The target is a DUF4411 family protein from Lachnospiraceae: MTEIYLLDANVFITPHRLYYPFDFAQGFWDQLAERLKLDNVAVLDVVVSEVSKMEDELSSWIGNLEEFESLSIKAPSFVANYGRVLNYIKDCGLYREGALRSWARGDIADPWLIAVAMDTGAVIITEETSAGPISPKNKSRNAKLPDVAAHFGVRCANLFYFMRQMKFKL

The starting design is a 79-residue minibinder: NEELKKFLREFRRVLRALAKAFGSLLFEELFEEFFELIFEVIKDMVKEYAKDHLDEEEVEELLEELREELYEEFKRKAQ

A model of the two together, with the target as the first chain:
């Protein structure tokens, strides 16, 4: 069974900023572009929009990808799952009121990544990490993608996991 | 007309599912944002059906009327 991968915006932004600038790490970007052509690798339209707002070399790179089409979040099942994700954050007792408002912003990909992965079975590829201990008595101000995803049975893994699975050679 | 009846059944089914999934979120301050998400889905369904039956102006008029009706209905239920 082939795993499906759904890429968060930070797996484009973080490597560009910190590890693989285009001027000497073009090989990473070439290999990523080739993997984005595969049927089992997806990038949401909301994620493409987030990367495109940077208006830099990375935004140009993603806008010029060949044989690439982002996945729309506006399918009936995805939008229904999005509602379920936000309801969980509102009602689970683990998060302060601001967490819902933060995740419900139209430009925030986190709930959409979970919503789509709930339907597709995809592994979310993200650099985001779990929060420390949270409980009804020690609520968090911020919902973290891996924590919420786990509630819905959705796996998260980091960029290195994806690169290893896709056999990147740098 | 059988095609229209089939479309209306699927339309109502999807609308009910979306309303259920959002549930009490429709009572929140973000009602406008959540309604817009729901309507975007509905809009795509209507456009797909209407491509073969109505011209663009007719589709836009239908969508505007539908938006107003659904908005008022959802707003009323959020009371």
């Amino acid at each position: 069974m082939t795993e499906i991968y759904l890429l968060d915006a930070n797996v484009f932004i973080t490597p560009h900023r910190l590890y693989y600038p285009f001027d000497f790490a073009q090989g990473f970007w070439d290999q990523l572009a080739e993997r984005l052509k595969l049927d089992n690798v997806a990038v949401l339209d909301v994620v493409v929009s987030e990367v495109s707002k940077m208006e830099d070399e990375l935004s140009s790179w993603i806008g010029n990808l060949e044989e690439f089409e982002s996945l729309s979040i506006k399918a009936p099942s995805f939008v229904a799952n999005y509602g379920r994700v936000l309801n969980y954050i509102k009602d689970c007792g683990l998060y302060r009121e601001g967490a819902l408002r933060s995740w419900a912003r139209g430009d925030i990909a986190d709930p959409w990544l979970i919503a789509v992965a709930m339907d597709t079975g995809a592994v979310i590829i993200t650099e985001e990490t779990s929060a420390g201990p949270i409980s009804p008595k020690n609520k968090s101000r911020n919902a973290k993608l891996p924590d919420v995803a786990a509630h819905f049975g959705v796996r998260c893994a980091n960029l290195f996991y994806f690169m290893r699975q896709m056999k990147f050679k740098l | 007309n059988e095609e229209l009846k089939k479309f209306l059944r699927e339309f109502r089914r999807v609308l009910r599912a979306l309303a259920k999934a959002f549930g009490s979120l429709l009572f929140e301050e973000l009602f406008e944002e959540f309604f817009e998400l729901i309507f975007e889905v509905i809009k795509d369904m209507v456009k797909e059906y209407a491509k073969d039956h109505l011209d663009e102006e007719e589709v836009e008029e239908l969508l505007e009327e539908l938006r107003e009706e659904l908005y008022e209905e959802f707003k009323r239920k959020a009371q």

The site is largely helical. It offers nonpolar surface at target Pro76, Val79, Ala80, Tyr82, Leu86, Leu100, Ala104 and Trp112, alongside polar residues such as Lys74, Asn87, Lys90 and Arg101. The binder meets it with its first two helices and the loop between them.

Every structure here is computed, and every verdict on binding comes from a prediction about the interface, with nothing measured. Mutations are always in the binder, and each mutant is compared with the working design, the best so far.

## Mutant 1

What happens with Ala21Val, Leu25Ala and Glu28Leu?

The mutant is predicted to bind much worse. In the first helix, Leu25 lies against target Gly83, Leu86, Asn87, Lys90 and Leu100, and the short alanine holds none of them. Val21 trades target Ala80 and Arg84 for Gly83, Leu28 in the loop lets go of Lys90, and the binder shifts. Losing the leucine's broad nonpolar contact is a likely cause, though the mutations are not separated.

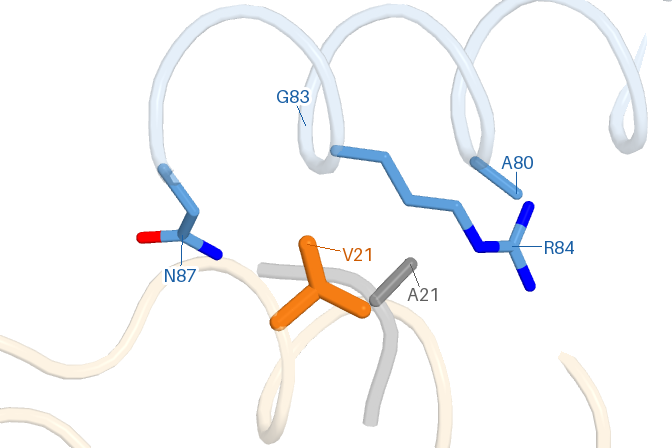
Ala21Val near target Ala80, Gly83, Arg84 and Asn87, with the old side chain gray, the new one orange and the target's residues blue. Each close-up shows one of several predicted models, with close polar atoms joined by dashes; the description keeps to bonds found in a majority of the models.

## Mutant 2

How do Gly23Ser, Glu33Arg and Val41Thr fare?

Predicted binding is better, and this becomes the working design. In the second helix, Glu33 has no stable contact, whereas the longer Arg33 rests on target Ala104 and hydrogen-bonds to its backbone. Thr41, similar in shape to valine, keeps target Pro76 and Val79, while Ser23 makes no lasting contact. Binder Glu28 also gains a salt bridge to target Arg101. The arginine is a plausible contributor, since it can donate hydrogen bonds to a backbone carbonyl, but all three share the result.

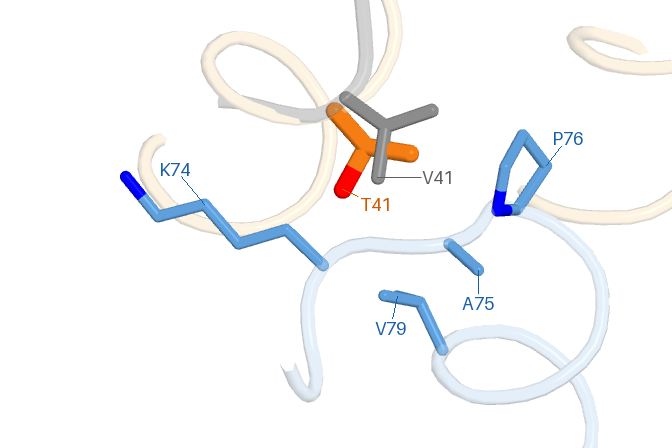
Val41Thr beside target Lys74, Ala75, Pro76 and Val79.

## Mutant 3

What comes of Ala17Leu, Ala21Gly and Leu26Ile?

This mutant is predicted to bind far worse. Gly21 keeps the backbone hydrogen bond to target Asn87 but, lacking a methyl group, loses Ala80. Binder Glu28 also loses its salt bridge. Positions 17 and 26 have no consistent target contact before or after, so the contacts hardly explain so large a drop.

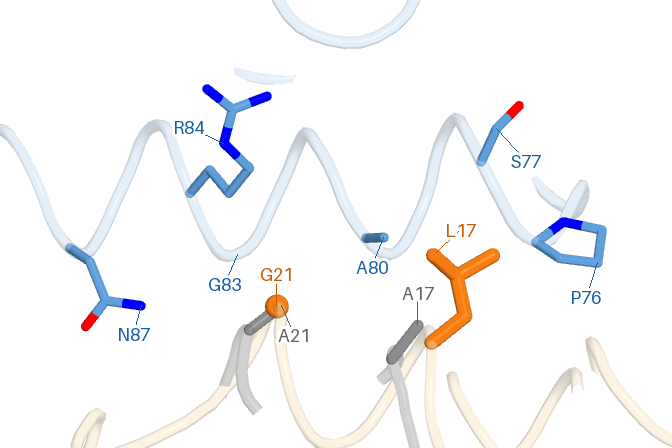
Ala21Gly and Ala17Leu with target Pro76, Ser77, Ala80, Gly83, Arg84 and Asn87.

## Mutant 4

What if Ala21Gly and Leu26Ile come with Met45Asn?

Again the prediction is for much worse binding. Met45, in the second helix, sits against target Pro76, which the shorter, polar asparagine only grazes. A proline ring suits a nonpolar partner, so this may matter. The Ala80 contact at binder position 21 and the Glu28 salt bridge also disappear.

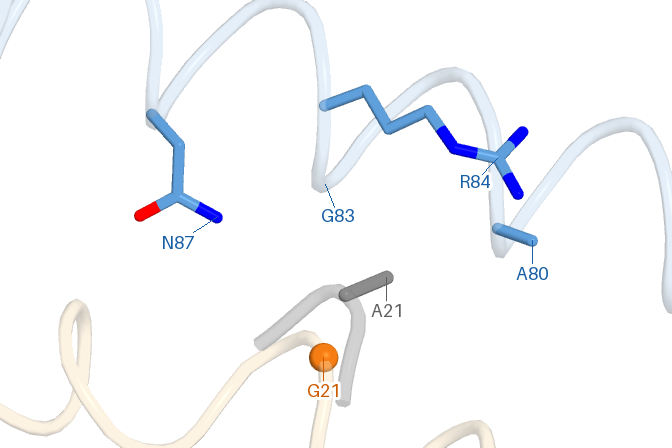
Ala21Gly facing target Ala80, Gly83, Arg84 and Asn87.

## Mutant 5

And Ala21Gly with only Met45Asn?

The pair is predicted to bind far worse. No reliable placement of the binder emerges, so the new contacts cannot be read. The mutations remove nonpolar groups that touch target Ala80 and Pro76, and restoring binder Leu26 offers no rescue.

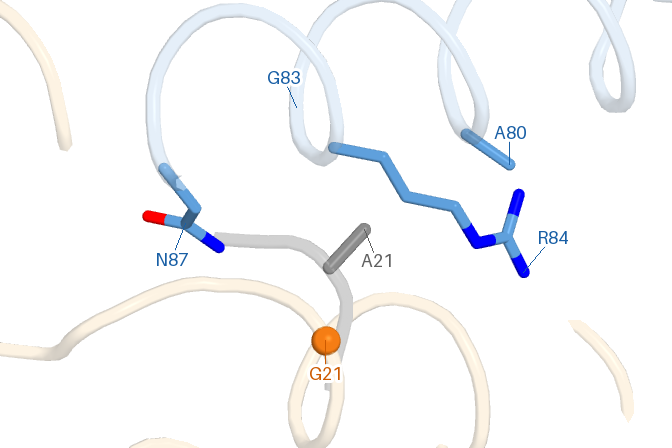
Ala21Gly, shown with target Ala80, Gly83, Arg84 and Asn87.

## Mutant 6

How does Ala17Leu pair with Ala21Gly?

Computed binding is much worse here too. Leu17 finds no regular partner, Gly21 retains only its backbone bond to target Asn87, and the Glu28 salt bridge goes. Every mutant with Gly21 has so far fared poorly, but each also carries Leu17 or Asn45, so the blame is unsettled.

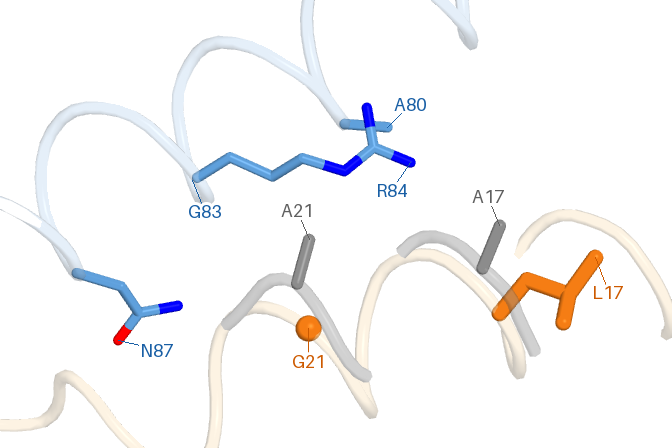
Ala21Gly and Ala17Leu near target Ala80, Gly83, Arg84 and Asn87.

## Mutant 7

What does Ala21Gly do alongside Leu30Phe?

This mutant is predicted to bind better, and both mutations join the working design. In the second helix, Leu30 only brushes target Leu100 and Ala104, while the larger Phe30 settles against Arg101 and Ala104. A flat aromatic ring is well suited to lying along an arginine. Gly21 behaves as before, so the ring probably supplies the gain. The glycine is tolerated here, though not shown to help.

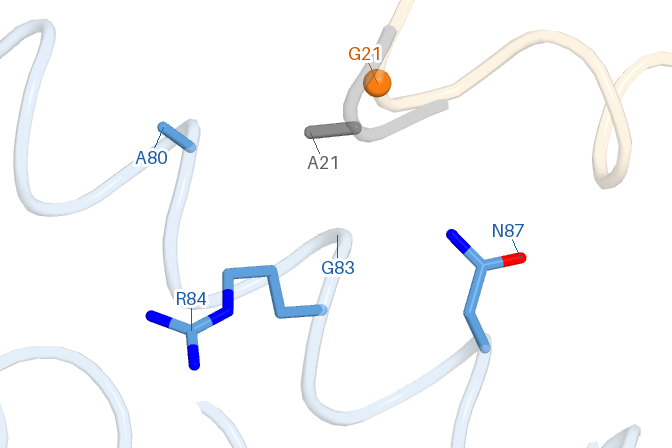
Ala21Gly opposite target Ala80, Gly83, Arg84 and Asn87.

## Mutant 8

Where do Leu18Met, Ala19Val and Leu25Thr lead?

They lead to worse predicted binding. Leu25 covers target Leu86, Asn87 and Leu100, but the smaller, more polar threonine just skims Lys90. In the same helix, Met18 keeps target Val79 and exchanges Ala80 for Pro76, and Val19 stays off the target. The Glu28 salt bridge is lost, and new hydrogen bonds to target Arg84 and Asn87 apparently fail to compensate.

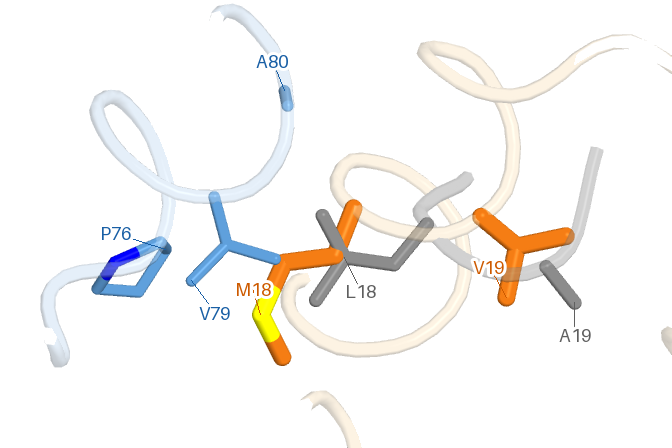
Leu18Met and Ala19Val with target Pro76, Val79 and Ala80.

## Mutant 9

What about Leu18Met with Lys20Asn and Glu28Arg?

The mutant is predicted to bind about equally well, and the working design stays. Met18 again moves from target Ala80 to Pro76, and position 20 remains out of contact. Arg28 cannot pair with the like-charged target Arg101, and binder Leu25 slips off Leu86 and Asn87. New hydrogen bonds from binder Gly21 to Arg84 and Ser23 to Asn87 may offset this. Either way, the Glu28 salt bridge looks dispensable.

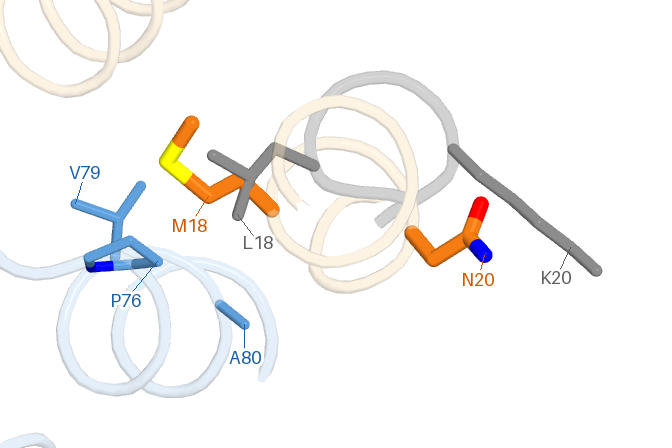
Leu18Met and Lys20Asn with target Pro76, Val79 and Ala80.

## Mutant 10

What is the effect of Leu37Asp and Met45Phe?

Predicted binding is far worse. Leu37, in the second helix, nestles among target Val79, Tyr82 and Trp112, a greasy setting where burying a charged aspartate should be costly. Phe45 also puts a rigid ring in place of the flexible chain touching target Pro76. The modelling finds no dependable arrangement for the complex, and either mutation could be responsible.

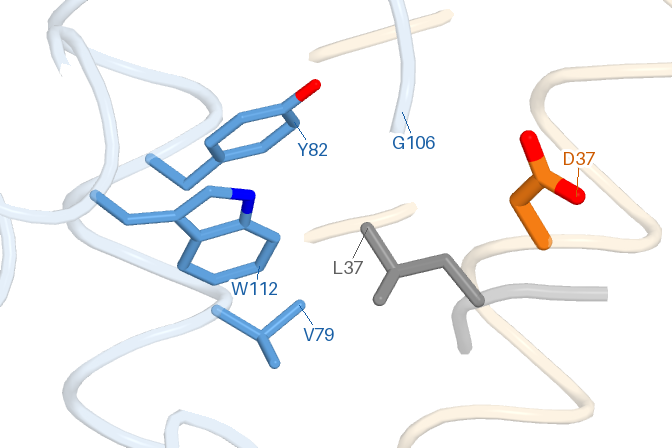
Leu37Asp among target Val79, Tyr82, Gly106 and Trp112.

## Mutant 11

How does the design respond to Lys6Asn and Ala17Leu?

It is predicted to bind much worse. Position 6 is clear of the target in both forms, and Leu17 actually gains a contact with target Ala80. Meanwhile binder Glu28 loses Arg101 and Thr41 loses Ala75. The contacts give no clear explanation, but Leu17 keeps appearing in poor mutants, suggesting that bulk here disturbs how the first helix sits.

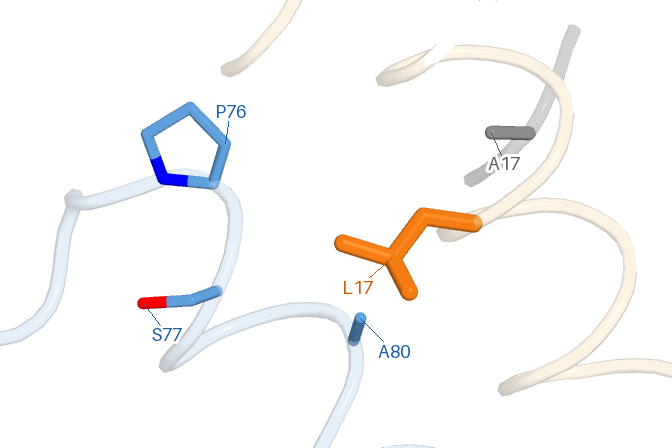
Ala17Leu next to target Pro76, Ser77 and Ala80.

## Mutant 12

What follows from Leu25Gln, Glu40Asp and Met45Ser?

Far worse binding is predicted. The binder adopts a different pose, in which Gln25 and Ser45 have no stable target contacts. Asp40 stays against target Lys74 and forms a salt bridge with it, but that seems a poor return for turning two nonpolar anchors polar.

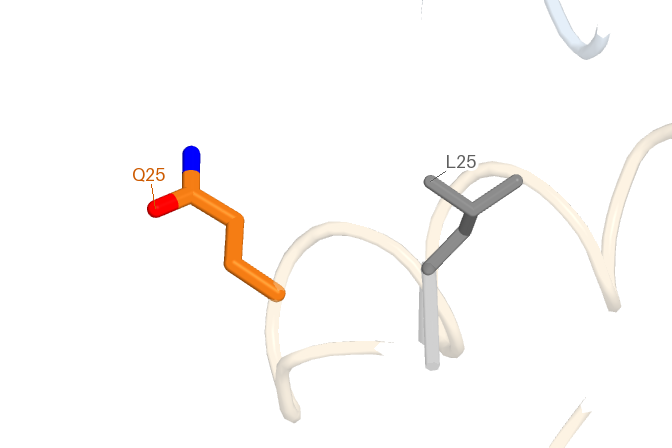
Leu25Gln, with the old binder laid onto the new pose and no target residue close enough to draw.

## Mutant 13

What do Ala17Leu, Phe31Ala and Met45Asn do together?

The trio is predicted to bind much worse. There is no trustworthy model of the complex to inspect, but Asn45 replaces the nonpolar partner of target Pro76. Neither Ala17 nor Phe31 has a firm target contact in the working design, although removing the large ring could loosen the binder's own fold.

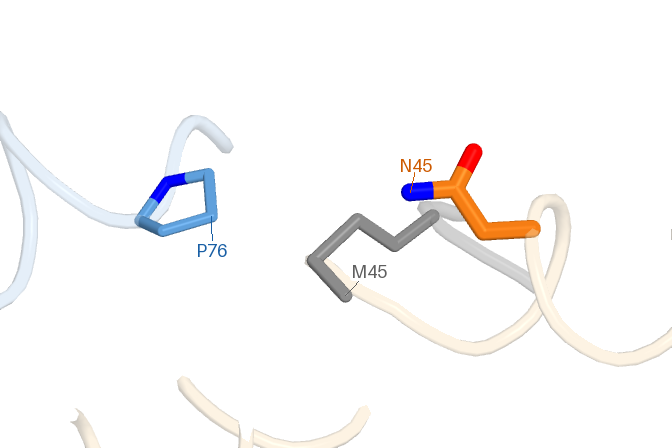
Met45Asn beside target Pro76.

## Mutant 14

How does Leu18Met fare with Leu26Ile?

The prediction is for worse binding. Met18 makes its usual swap of target Ala80 for Pro76, Ile26 in the loop stays off the target, and the Glu28 salt bridge is lost. Mutant 9 shares that swap and that loss without a predicted penalty, so the contacts leave the cause open.

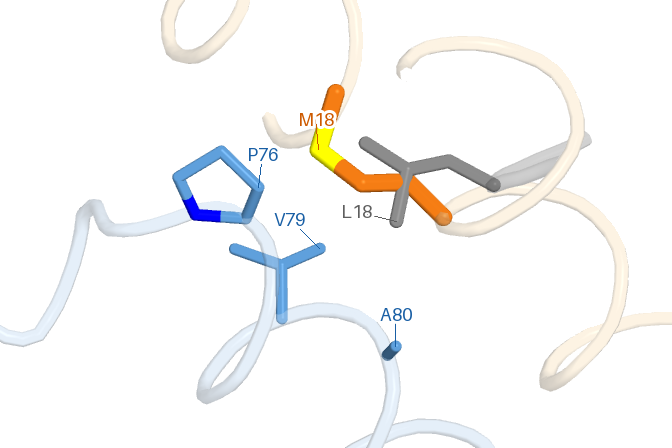
Leu18Met against target Pro76, Val79 and Ala80.

## Mutant 15

What happens when Ala17Leu accompanies Met45Asn?

This pair is predicted to bind far worse. Leu17 gains no lasting contact, and Asn45 scarcely reaches target Pro76. The binder shifts, losing the bonds from its Ser24 to target Asn87 and its Glu28 to Arg101. Both mutations occur only in much poorer mutants, though neither is tested alone.

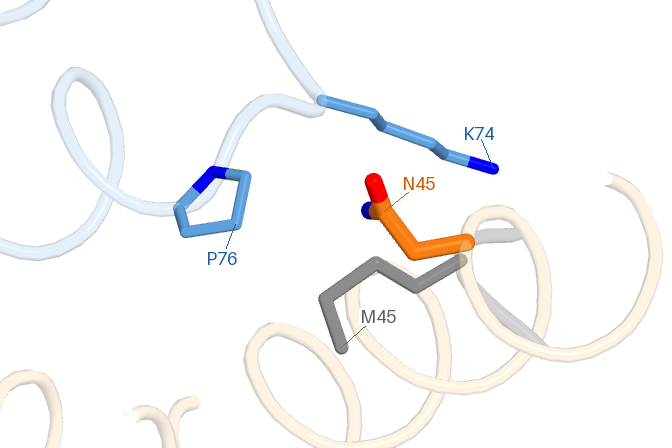
Met45Asn near target Lys74 and Pro76.

## What the target wants

The best design is mutant 7, carrying Ala21Gly, Gly23Ser, Leu30Phe, Glu33Arg and Val41Thr. It is predicted to bind far better than the start, with a confidently modelled interface.

Its sequence is: NEELKKFLREFRRVLRALAKGFSSLLFEEFFERFFELIFETIKDMVKEYAKDHLDEEEVEELLEELREELYEEFKRKAQ

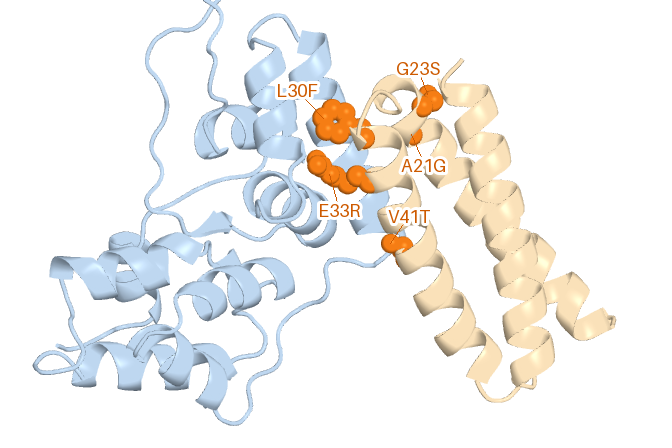
The final complex, with the target pale blue, the binder pale orange and the side chains that differ from the start as orange spheres.

The predictions favor a broad nonpolar face. Binder Val14, Leu18, Phe22, Thr41 and Met45 cover the target stretch from Ala75 to Gly83. Leu25 lies on target Leu86 and Leu100, Phe34 on Tyr82 and Leu86, and Leu37 on Val79, Tyr82 and Trp112. Near target Arg101 and Ala104, the favored design has an aromatic ring at position 30 and an arginine at 33 that reaches the backbone.

Polar contacts complete the interface, with binder Gly21 and Ser24 hydrogen-bonding to target Asn87, and Glu28 and Glu29 pairing with Arg101. The bonds from Ser24 and Glu28, at least, appear replaceable.

The predictions argue against small or polar residues at 25, a charge at 37, replacing Met45, and leucine at 17, although each was tried only alongside other mutations. Extra hydrogen bonds or a salt bridge do not appear to rescue a design that has lost its nonpolar anchors.